# Recognizing a mixed helical surface: a nanobody against a HEPN domain protein

The target, a HEPN domain-containing protein from the TACK group of archaea, presents helices on which nonpolar side chains lie beside charged ones. A nanobody must cover the oily groups while giving their polar neighbors either partners or access to water.

Target sequence: MMDEYRKGWALRYLREAKAELEAARKIPYMAPSLVVESIRKARNAIYYSLGEPAFIEVLVREEARKVKPTNDSVLRFLMEIEEMVQQLAQLEEVNGEAMMNQADTLVQIATDIVETLTEERFEN

Starting nanobody: QLQLVESGGGLVQAGGSLRLSCTASGSMSLAGWFRQGPGKEREFVAVIILSGGRTYYVDSVKGRFTISRDNAKNTLYLQMNSLKSEDTAVYYCAAVSERNPLITYWGKGTRVTVSS

Here is the predicted structure of the unmutated complex.
């Protein structure tokens, strides 16, 4: 059972991630920074939904040190999320459409996970 | 269901030392300490990865705190040296079991008060 502390943070981060991505669509000159903040908050929402973010960050860091990939499907998923975040955070802003589409995908993944694990529903 | 029991908290003067203990009811893949000071959010302090002994610390405690383990007793320790008033907090033991590697289990906490 997810405690109220983690549930509260997961829902807050997801809400903020959605809001920042929406703002990025309306304010193109700020979009790169807003998208980076959005995807980082989406990652945090996923982390709080799954466990303790400080521990999950350690698990991801330790997995990145390994030459051989893990067989654990959840940890592989977390590595893919980290890869998406790093790729988006490193983009110099050149084409906002592709960046926005990838950010939409990550925020939707976070939405699906948070709704499933907190049993809350979001409209956006 | 992993159960964690902390002990060793108390009142200590600034500059002093204290050792916290946390005994677990089962196998852990990683374990660590968090703390919550008055009016603050709970924050990460230290973690040890049990399969290799690698440790990580929050910057504010590096060089002063040492996390360690006794596998035979299934017990985690936090040695706290050179304590400062800002170290005053409730300290929580936390762990991830080997069976459910993302589920974090928490102890009830032990209070540490550092007086000047």
């Amino acid at each position: 059972m997810m405690d109220e502390y983690r549930k509260g943070w997961a829902l807050r981060y997801l809400r903020e991630a959605k809001a920042e991505l929406e703002a990025a669509r309306k304010i193109p000159y700020m979009a790169p920074s807003l998208v980076v903040e959005s995807i980082r908050k989406a990652r945090n929402a996923i982390y709080y939904s799954l466990g303790e973010p400080a521990f999950i960050e350690v698990l991801v860091r330790e997995e990145a040190r390994k030459v051989k990939p893990t067989n654990d499907s959840v940890l592989r998923f977390l590595m893919e999320i980290e890869e998406m975040v790093q790729q988006l955070a490193q983009l110099e802003e050149v084409n906002g459409e592709a960046m926005m589409n990838q950010a939409d995908t990550l925020v939707q993944i976070a939405t699906d996970i948070v709704e499933t694990l907190t049993e809350e529903r979001f409209e956006n | 269901q992993l159960q964690l029991v902390e002990s060793g908290g108390g009142l200590v003067q600034a500059g002093g030392s204290l050792r916290l203990s946390c005994t677990a009811s089962g196998s852990m893949s990683l374990a660590g300490w968090f703390r919550q000071g008055p009016g603050k959010e709970r924050e990460f302090v230290a973690v040890i990865i049990l399969s290799g002994g690698r440790t990580y610390y929050v910057d504010s405690v590096k060089g002063r705190f040492t996390i360690s383990r006794d596998n035979a007793k299934n017990t985690l320790y936090l040695q706290m040296n050179s304590l400062k008033s800002e170290d005053t907090a409730v300290y929580y033991c936390a762990a991830v079991s080997e069976r459910n590697p993302l589920i974090t289990y928490w102890g009830k906490g032990t209070r540490v008060t550092v007086s000047s």

All structures and binding outcomes here are computed, and experiments might show something different. Each trial is compared with the parent sequence, the best design up to that point, and its edits carry forward only if they improve on it.

## Trial 1: G32->L + Y56->W

The G32->L + Y56->W form is predicted to grip the target far less tightly. In the parent sequence, binder G32 grazes target F55, while binder Y56 rests on target V58 and R61 and hydrogen-bonds to E62. The variant has no reliable modelled placement, so crowding by either larger residue is only an inference.

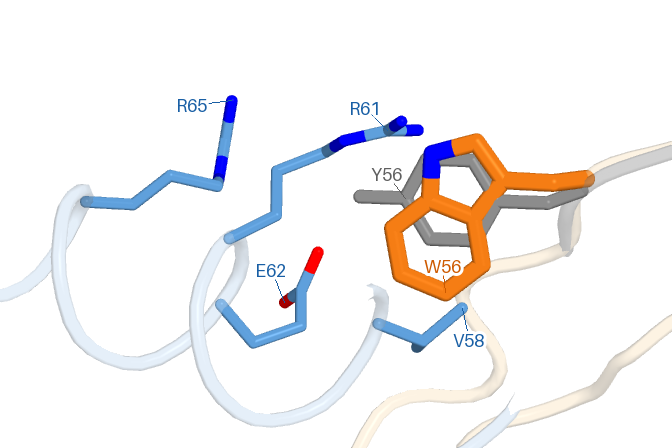
Y56->W is overlaid on the earlier design's pose, with the old side chain gray, the new one orange and target V58, R61, E62 and R65 blue. In every panel, a dashed line is a polar contact in that particular model; only those that persist from model to model count as bonds in the text.

## Trial 2: Y56->W + A94->I

The edits Y56->W + A94->I badly hurt predicted binding. Binder A94 originally sits against target F55, where isoleucine may not fit. Again no dependable pose emerges, and the recurring tryptophan is equally suspect.

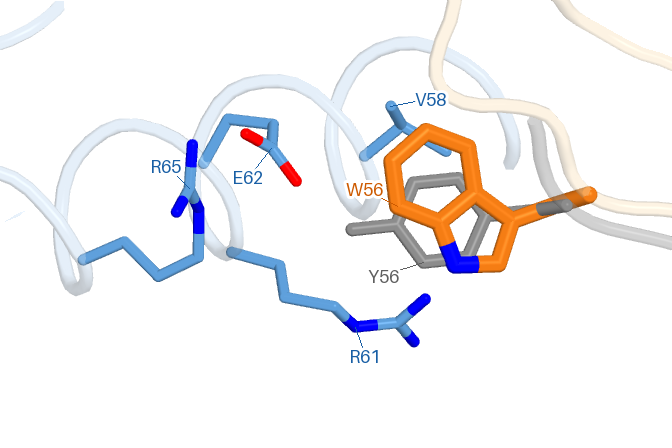
Y56->W is shown beside target V58, R61, E62 and R65.

## Trial 3: L30->N + L102->V

For modelled binding, L30->N + L102->V is detrimental. Binder L30 lies against target F55 and L59, which the polar asparagine only brushes. Binder L102 reaches target L50, V74 and L78, whereas valine keeps only V74. Both edits give up nonpolar contact, the likely cost.

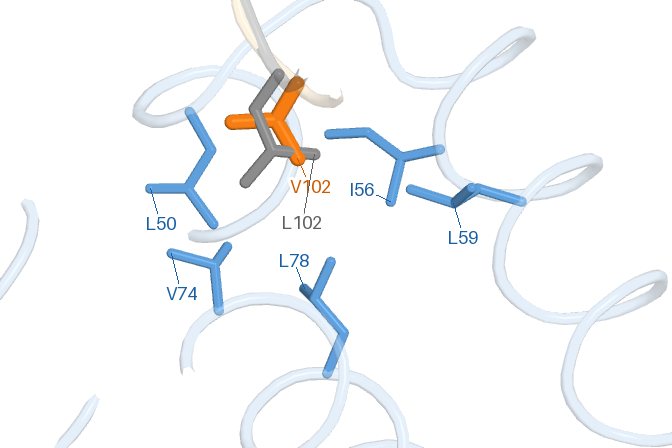
L102->V is shown with target L50, I56, L59, V74 and L78.

## Trial 4: A31->Y + G32->Y

The expectation is that A31->Y + G32->Y greatly weakens binding. Both small binder residues skim target F55, and the variant cannot be placed with confidence. Adding aromatic rings here may obstruct the target's approach or distort the binder's loop.

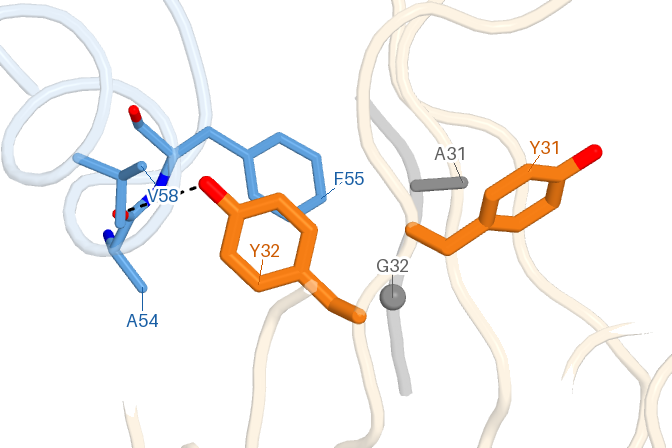
A31->Y + G32->Y appears near target A54, F55 and V58.

## Trial 5: L30->V + L102->I

Under L30->V + L102->I, computed affinity falls. Binder V30 still meets target F55 and L59, and binder I102 keeps target L50, V74 and L78 while adding I56. These contacts do not explain the loss, though branching closer to the backbone may impair the fit.

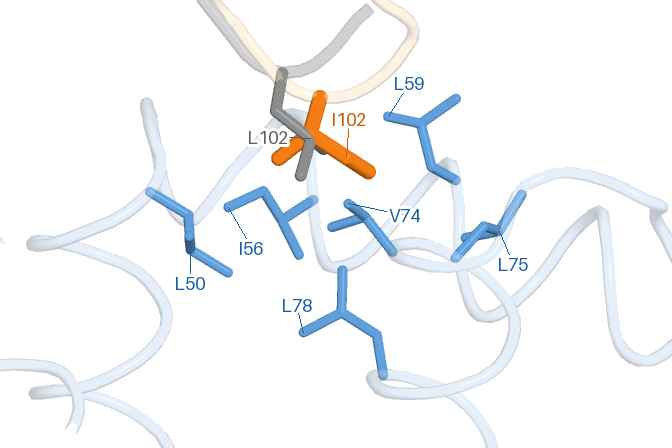
L102->I is drawn among target L50, I56, V74 and L78.

## Trial 6: I49->V + Y56->F

The I49->V + Y56->F variant is predicted to gain affinity and becomes the parent sequence. Shortened to valine, binder residue 49 leaves target V58 but stays against E62. Binder F56 keeps target V58, losing R61 and the hydrogen bond to E62. Binder L30 now reaches target V58, so repacking may compensate, but the contacts offer no clear explanation.

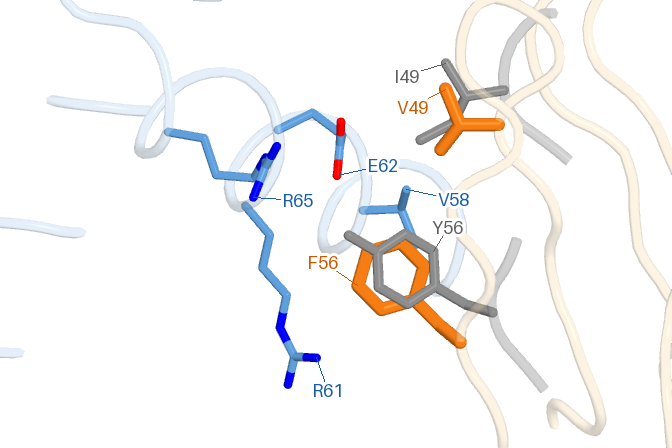
I49->V + Y56->F is shown with target V58, R61, E62 and R65.

## Trial 7: S29->K + F56->Y

The S29->K + F56->Y form is modelled to hold the target more tightly, and both edits carry forward. Binder S29 has no lasting partner, whereas lysine reaches target L59, presumably through its hydrocarbon stem. Restored binder Y56 regains target R61 and the hydrogen bond to E62. Either edit could supply the gain.

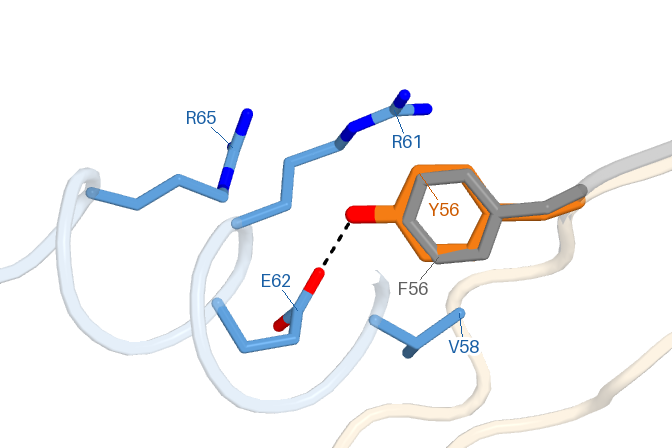
F56->Y appears alongside target V58, R61, E62 and R65.

## Trial 8: K29->S + R54->S

Combining K29->S + R54->S hurts computed binding. Binder residue 29 loses target L59. Binder R54 lies against target E62 and R65, forming a salt bridge with the glutamate, while serine hardly reaches E62. Removing a positive charge near target R65 apparently does not repay these losses.

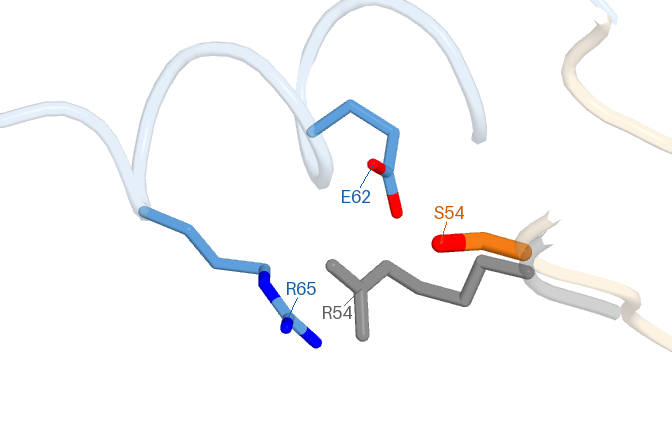
R54->S is shown near target E62 and R65.

## Trial 9: V49->R + R54->E

For predicted binding, V49->R + R54->E is strongly detrimental. Binder R49 replaces valine's simple contact with a salt bridge to target E62, but binder E54 turns an existing bridge to that glutamate into a like-charge encounter. Repulsion, arginine's bulk, or both may outweigh the new pairing.

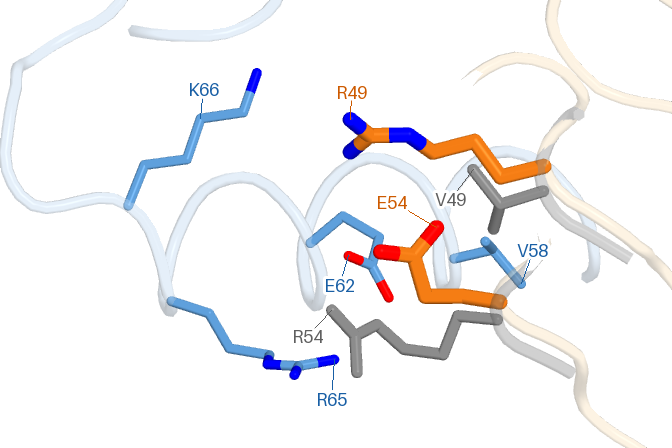
V49->R + R54->E is drawn with target V58, E62, R65 and K66.

## Trial 10: Y56->V + V96->N

The prediction is that Y56->V + V96->N leaves binding about unchanged, so the parent sequence stays. Binder V56 loses tyrosine's contacts with target V58, R61 and E62, while binder N96 keeps valine's contact with target F55. Binder L102 leaves target L50 and I56. New hydrogen bonds from binder E41 to target Y13 and Y48 may offset these losses.

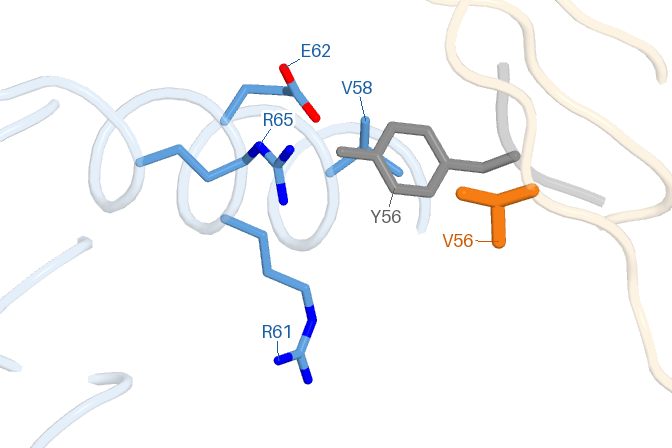
Y56->V is shown beside target V58, R61, E62 and R65.

## Trial 11: G32->P + Y56->E

With G32->P + Y56->E, modelled affinity drops sharply, and no trustworthy pose remains. Proline may strain the binder backbone where glycine borders target F55. Glutamate also replaces a hydrogen-bond donor to target E62 with a charge that could repel it.

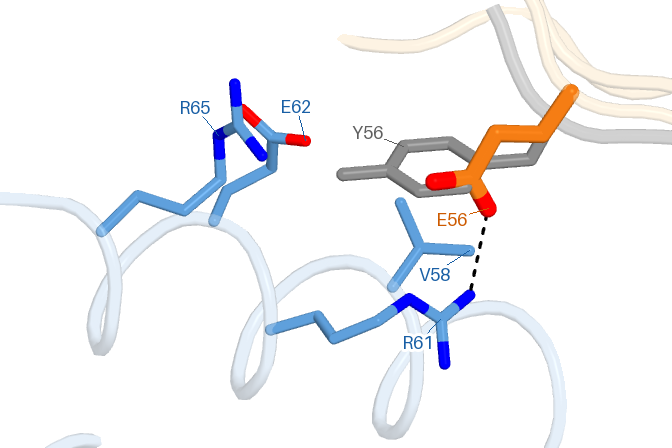
Y56->E appears with target V58, R61, E62 and R65.

## Trial 12: R54->S + V96->S

The R54->S + V96->S variant is expected to roughly match the parent sequence's affinity and is not kept. Binder S54 loses the salt bridge to target E62, binder S96 only grazes target F55, and binder L102 leaves target L50. In possible compensation, target R65 loses a like-charged neighbor and gains a hydrogen bond with binder Y56.

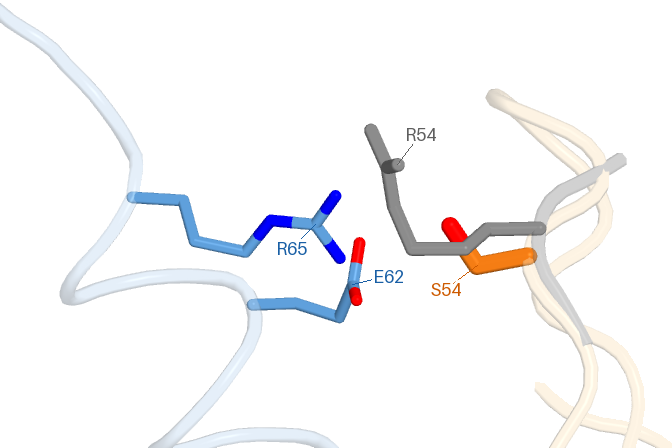
R54->S is drawn next to target E62 and R65.

## Trial 13: V49->N + V96->A

The V49->N + V96->A form is predicted to bind more tightly and becomes the parent sequence. Binder N49 keeps valine's contact with target E62 and adds a hydrogen bond, its amide suiting the carboxylate. Binder A96, though smaller, still meets target F55.

Elsewhere, binder E41 gains hydrogen bonds to target Y13 and Y48, binder R42 loses its salt bridge to target E52, and binder L102 leaves target L50. Better polar pairing is a plausible cause, but neither edit is tested alone.

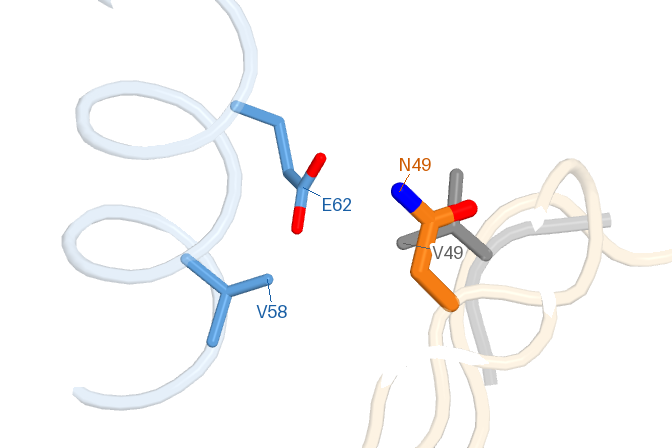
V49->N is shown with target V58 and E62.

## Trial 14: R54->S + L102->G

The pair R54->S + L102->G severely hurts predicted binding and leaves the pose uncertain. Serine cannot form arginine's salt bridge to target E62, and glycine removes the binder side chain that now meets target I56. Since R54->S is tolerated in trial 12, suspicion falls on lost packing or added flexibility at binder position 102, although the parent sequence differs.

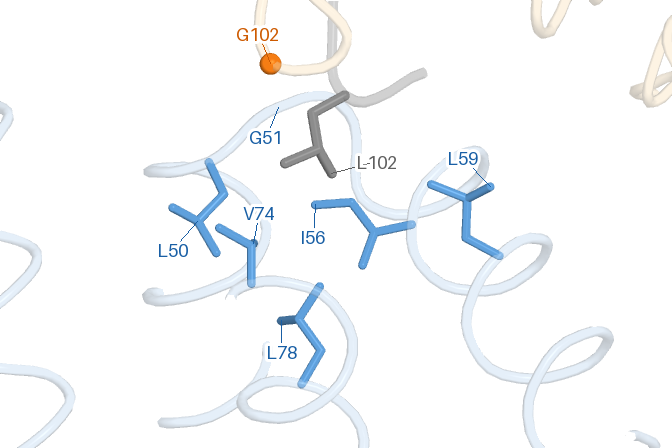
L102->G appears among target L50, I56, L59, V74 and L78.

## Trial 15: A95->S + T104->H

For computed binding, A95->S + T104->H is highly unfavorable. Binder residue 95 remains marginal to target F55. Binder H104 keeps threonine's contacts with target E52 and F55, adding G51 and a hydrogen bond to the E52 backbone. Binder R42 also regains its salt bridge. However, binder K29 and A96 lose target L59 and F55 respectively, suggesting that the local gains disturb packing nearby.

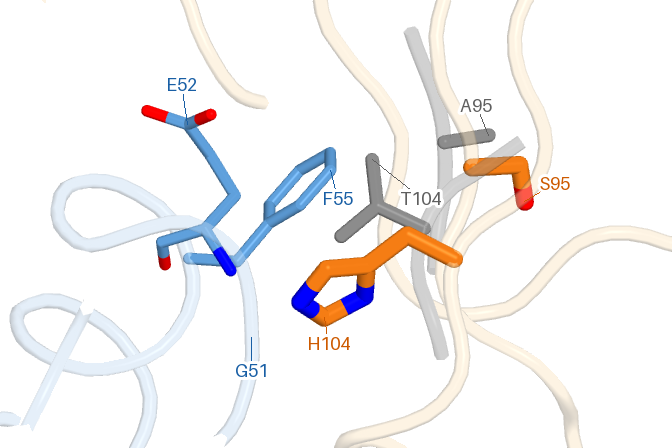
A95->S + T104->H is shown with target G51, E52 and F55.

## Trial 16: L30->M + A31->L

The expectation is that L30->M + A31->L leaves binding much as it is, and neither edit is kept. Binder M30 retains target F55 and V58 but loses L59, while binder L31, like alanine, only brushes target F55. Binder T104 loses target E52. Flexible, nonpolar methionine seems a reasonable substitute for leucine.

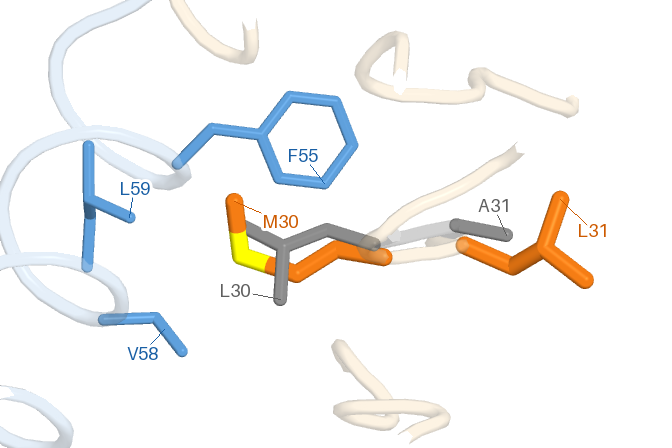
L30->M + A31->L is drawn beside target F55, V58 and L59.

## Trial 17: L30->Y + N49->Y

Under L30->Y + N49->Y, predicted affinity falls steeply. Binder Y30 keeps target F55 and L59 but loses V58, and binder residue 49 switches its hydrogen bond from target E62 to E63. Despite new salt bridges elsewhere, binder K29 approaches the like charge of target K66, and binder E41 loses target Y13 and Y48. The rings may shift how the whole binder sits.

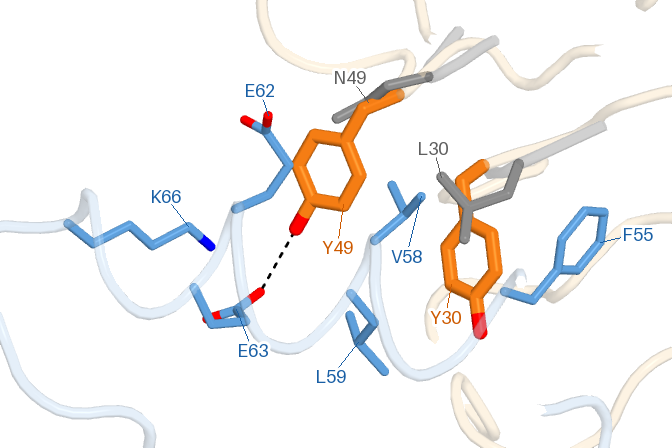
L30->Y + N49->Y appears with target F55, V58, L59, E62, E63 and K66.

## Trial 18: V47->M + R54->Y

The V47->M + R54->Y variant is computed to lose much of its affinity, with no credible bound arrangement. Binder V47 nestles against target F55 and V58, where methionine may be too long. Tyrosine also removes the charge that pairs with target E62.

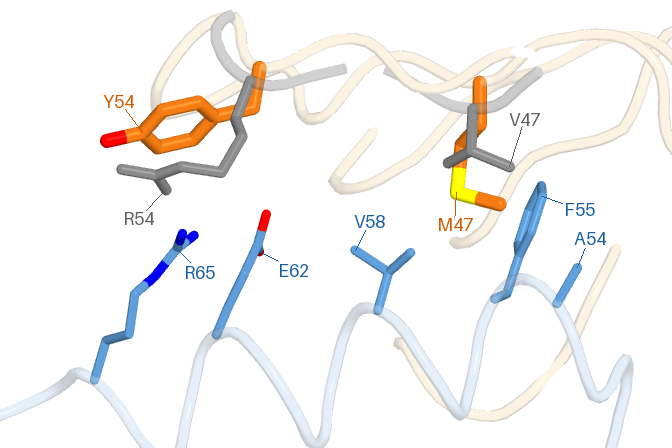
V47->M + R54->Y is shown near target F55, V58, E62 and R65.

## Trial 19: N49->V + A96->G

The N49->V + A96->G form is predicted to grip less tightly. Binder V49 touches target E62 without a hydrogen bond, and binder G96 lacks the methyl group that meets target F55. Binder L102 gains target V74, but binder E41 loses target Y13 and Y48, and binder K29 nears target K66. Either edit could account for the decline.

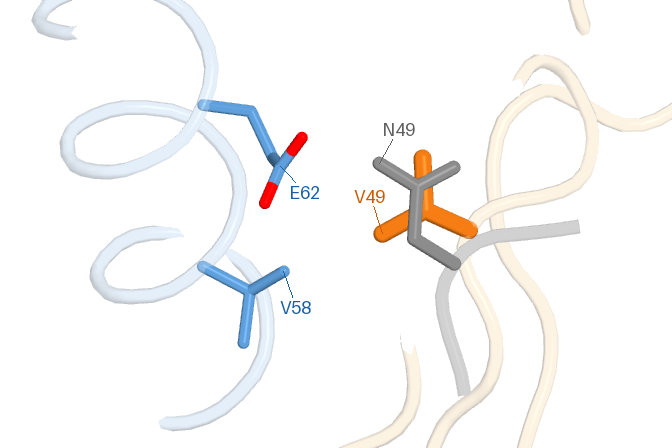
N49->V is drawn with target V58 and E62.

## The resulting design: S29->K + I49->N + V96->A

The best design comes from trial 13. It is predicted to bind far better than the start, with a confidently modelled interface.

Final sequence: QLQLVESGGGLVQAGGSLRLSCTASGSMKLAGWFRQGPGKEREFVAVINLSGGRTYYVDSVKGRFTISRDNAKNTLYLQMNSLKSEDTAVYYCAAASERNPLITYWGKGTRVTVSS

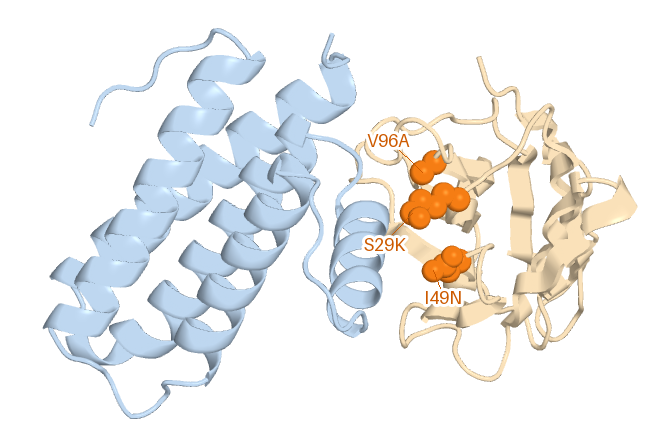
The final complex shows the target in pale blue and the binder in pale orange, with side chains that differ from the start as orange spheres.

## What this target asks of a binder

The predictions favor close nonpolar packing around target F55, supplied by binder L30, F34, V47, A94, A96 and T104. Leucine or methionine suits binder position 30, and alanine suffices at 96. Binder K29 and L102 extend the contact to target L59 and I56, and every variant replacing that leucine fares worse.

At target E62, the favored arrangement is a compact hydrogen-bond donor, binder N49, supported by Y56 and R54, though each of those two is replaceable in some combinations. Binder E41 pairs with target Y13 and Y48, but is never edited directly.

Because the edits come in pairs, individual cautions remain inferences. The predictions argue against enlarging binder positions 32, 47, 94 and 104, against arginine or tyrosine at 49 and tryptophan at 56, and against acidic residues facing target E62.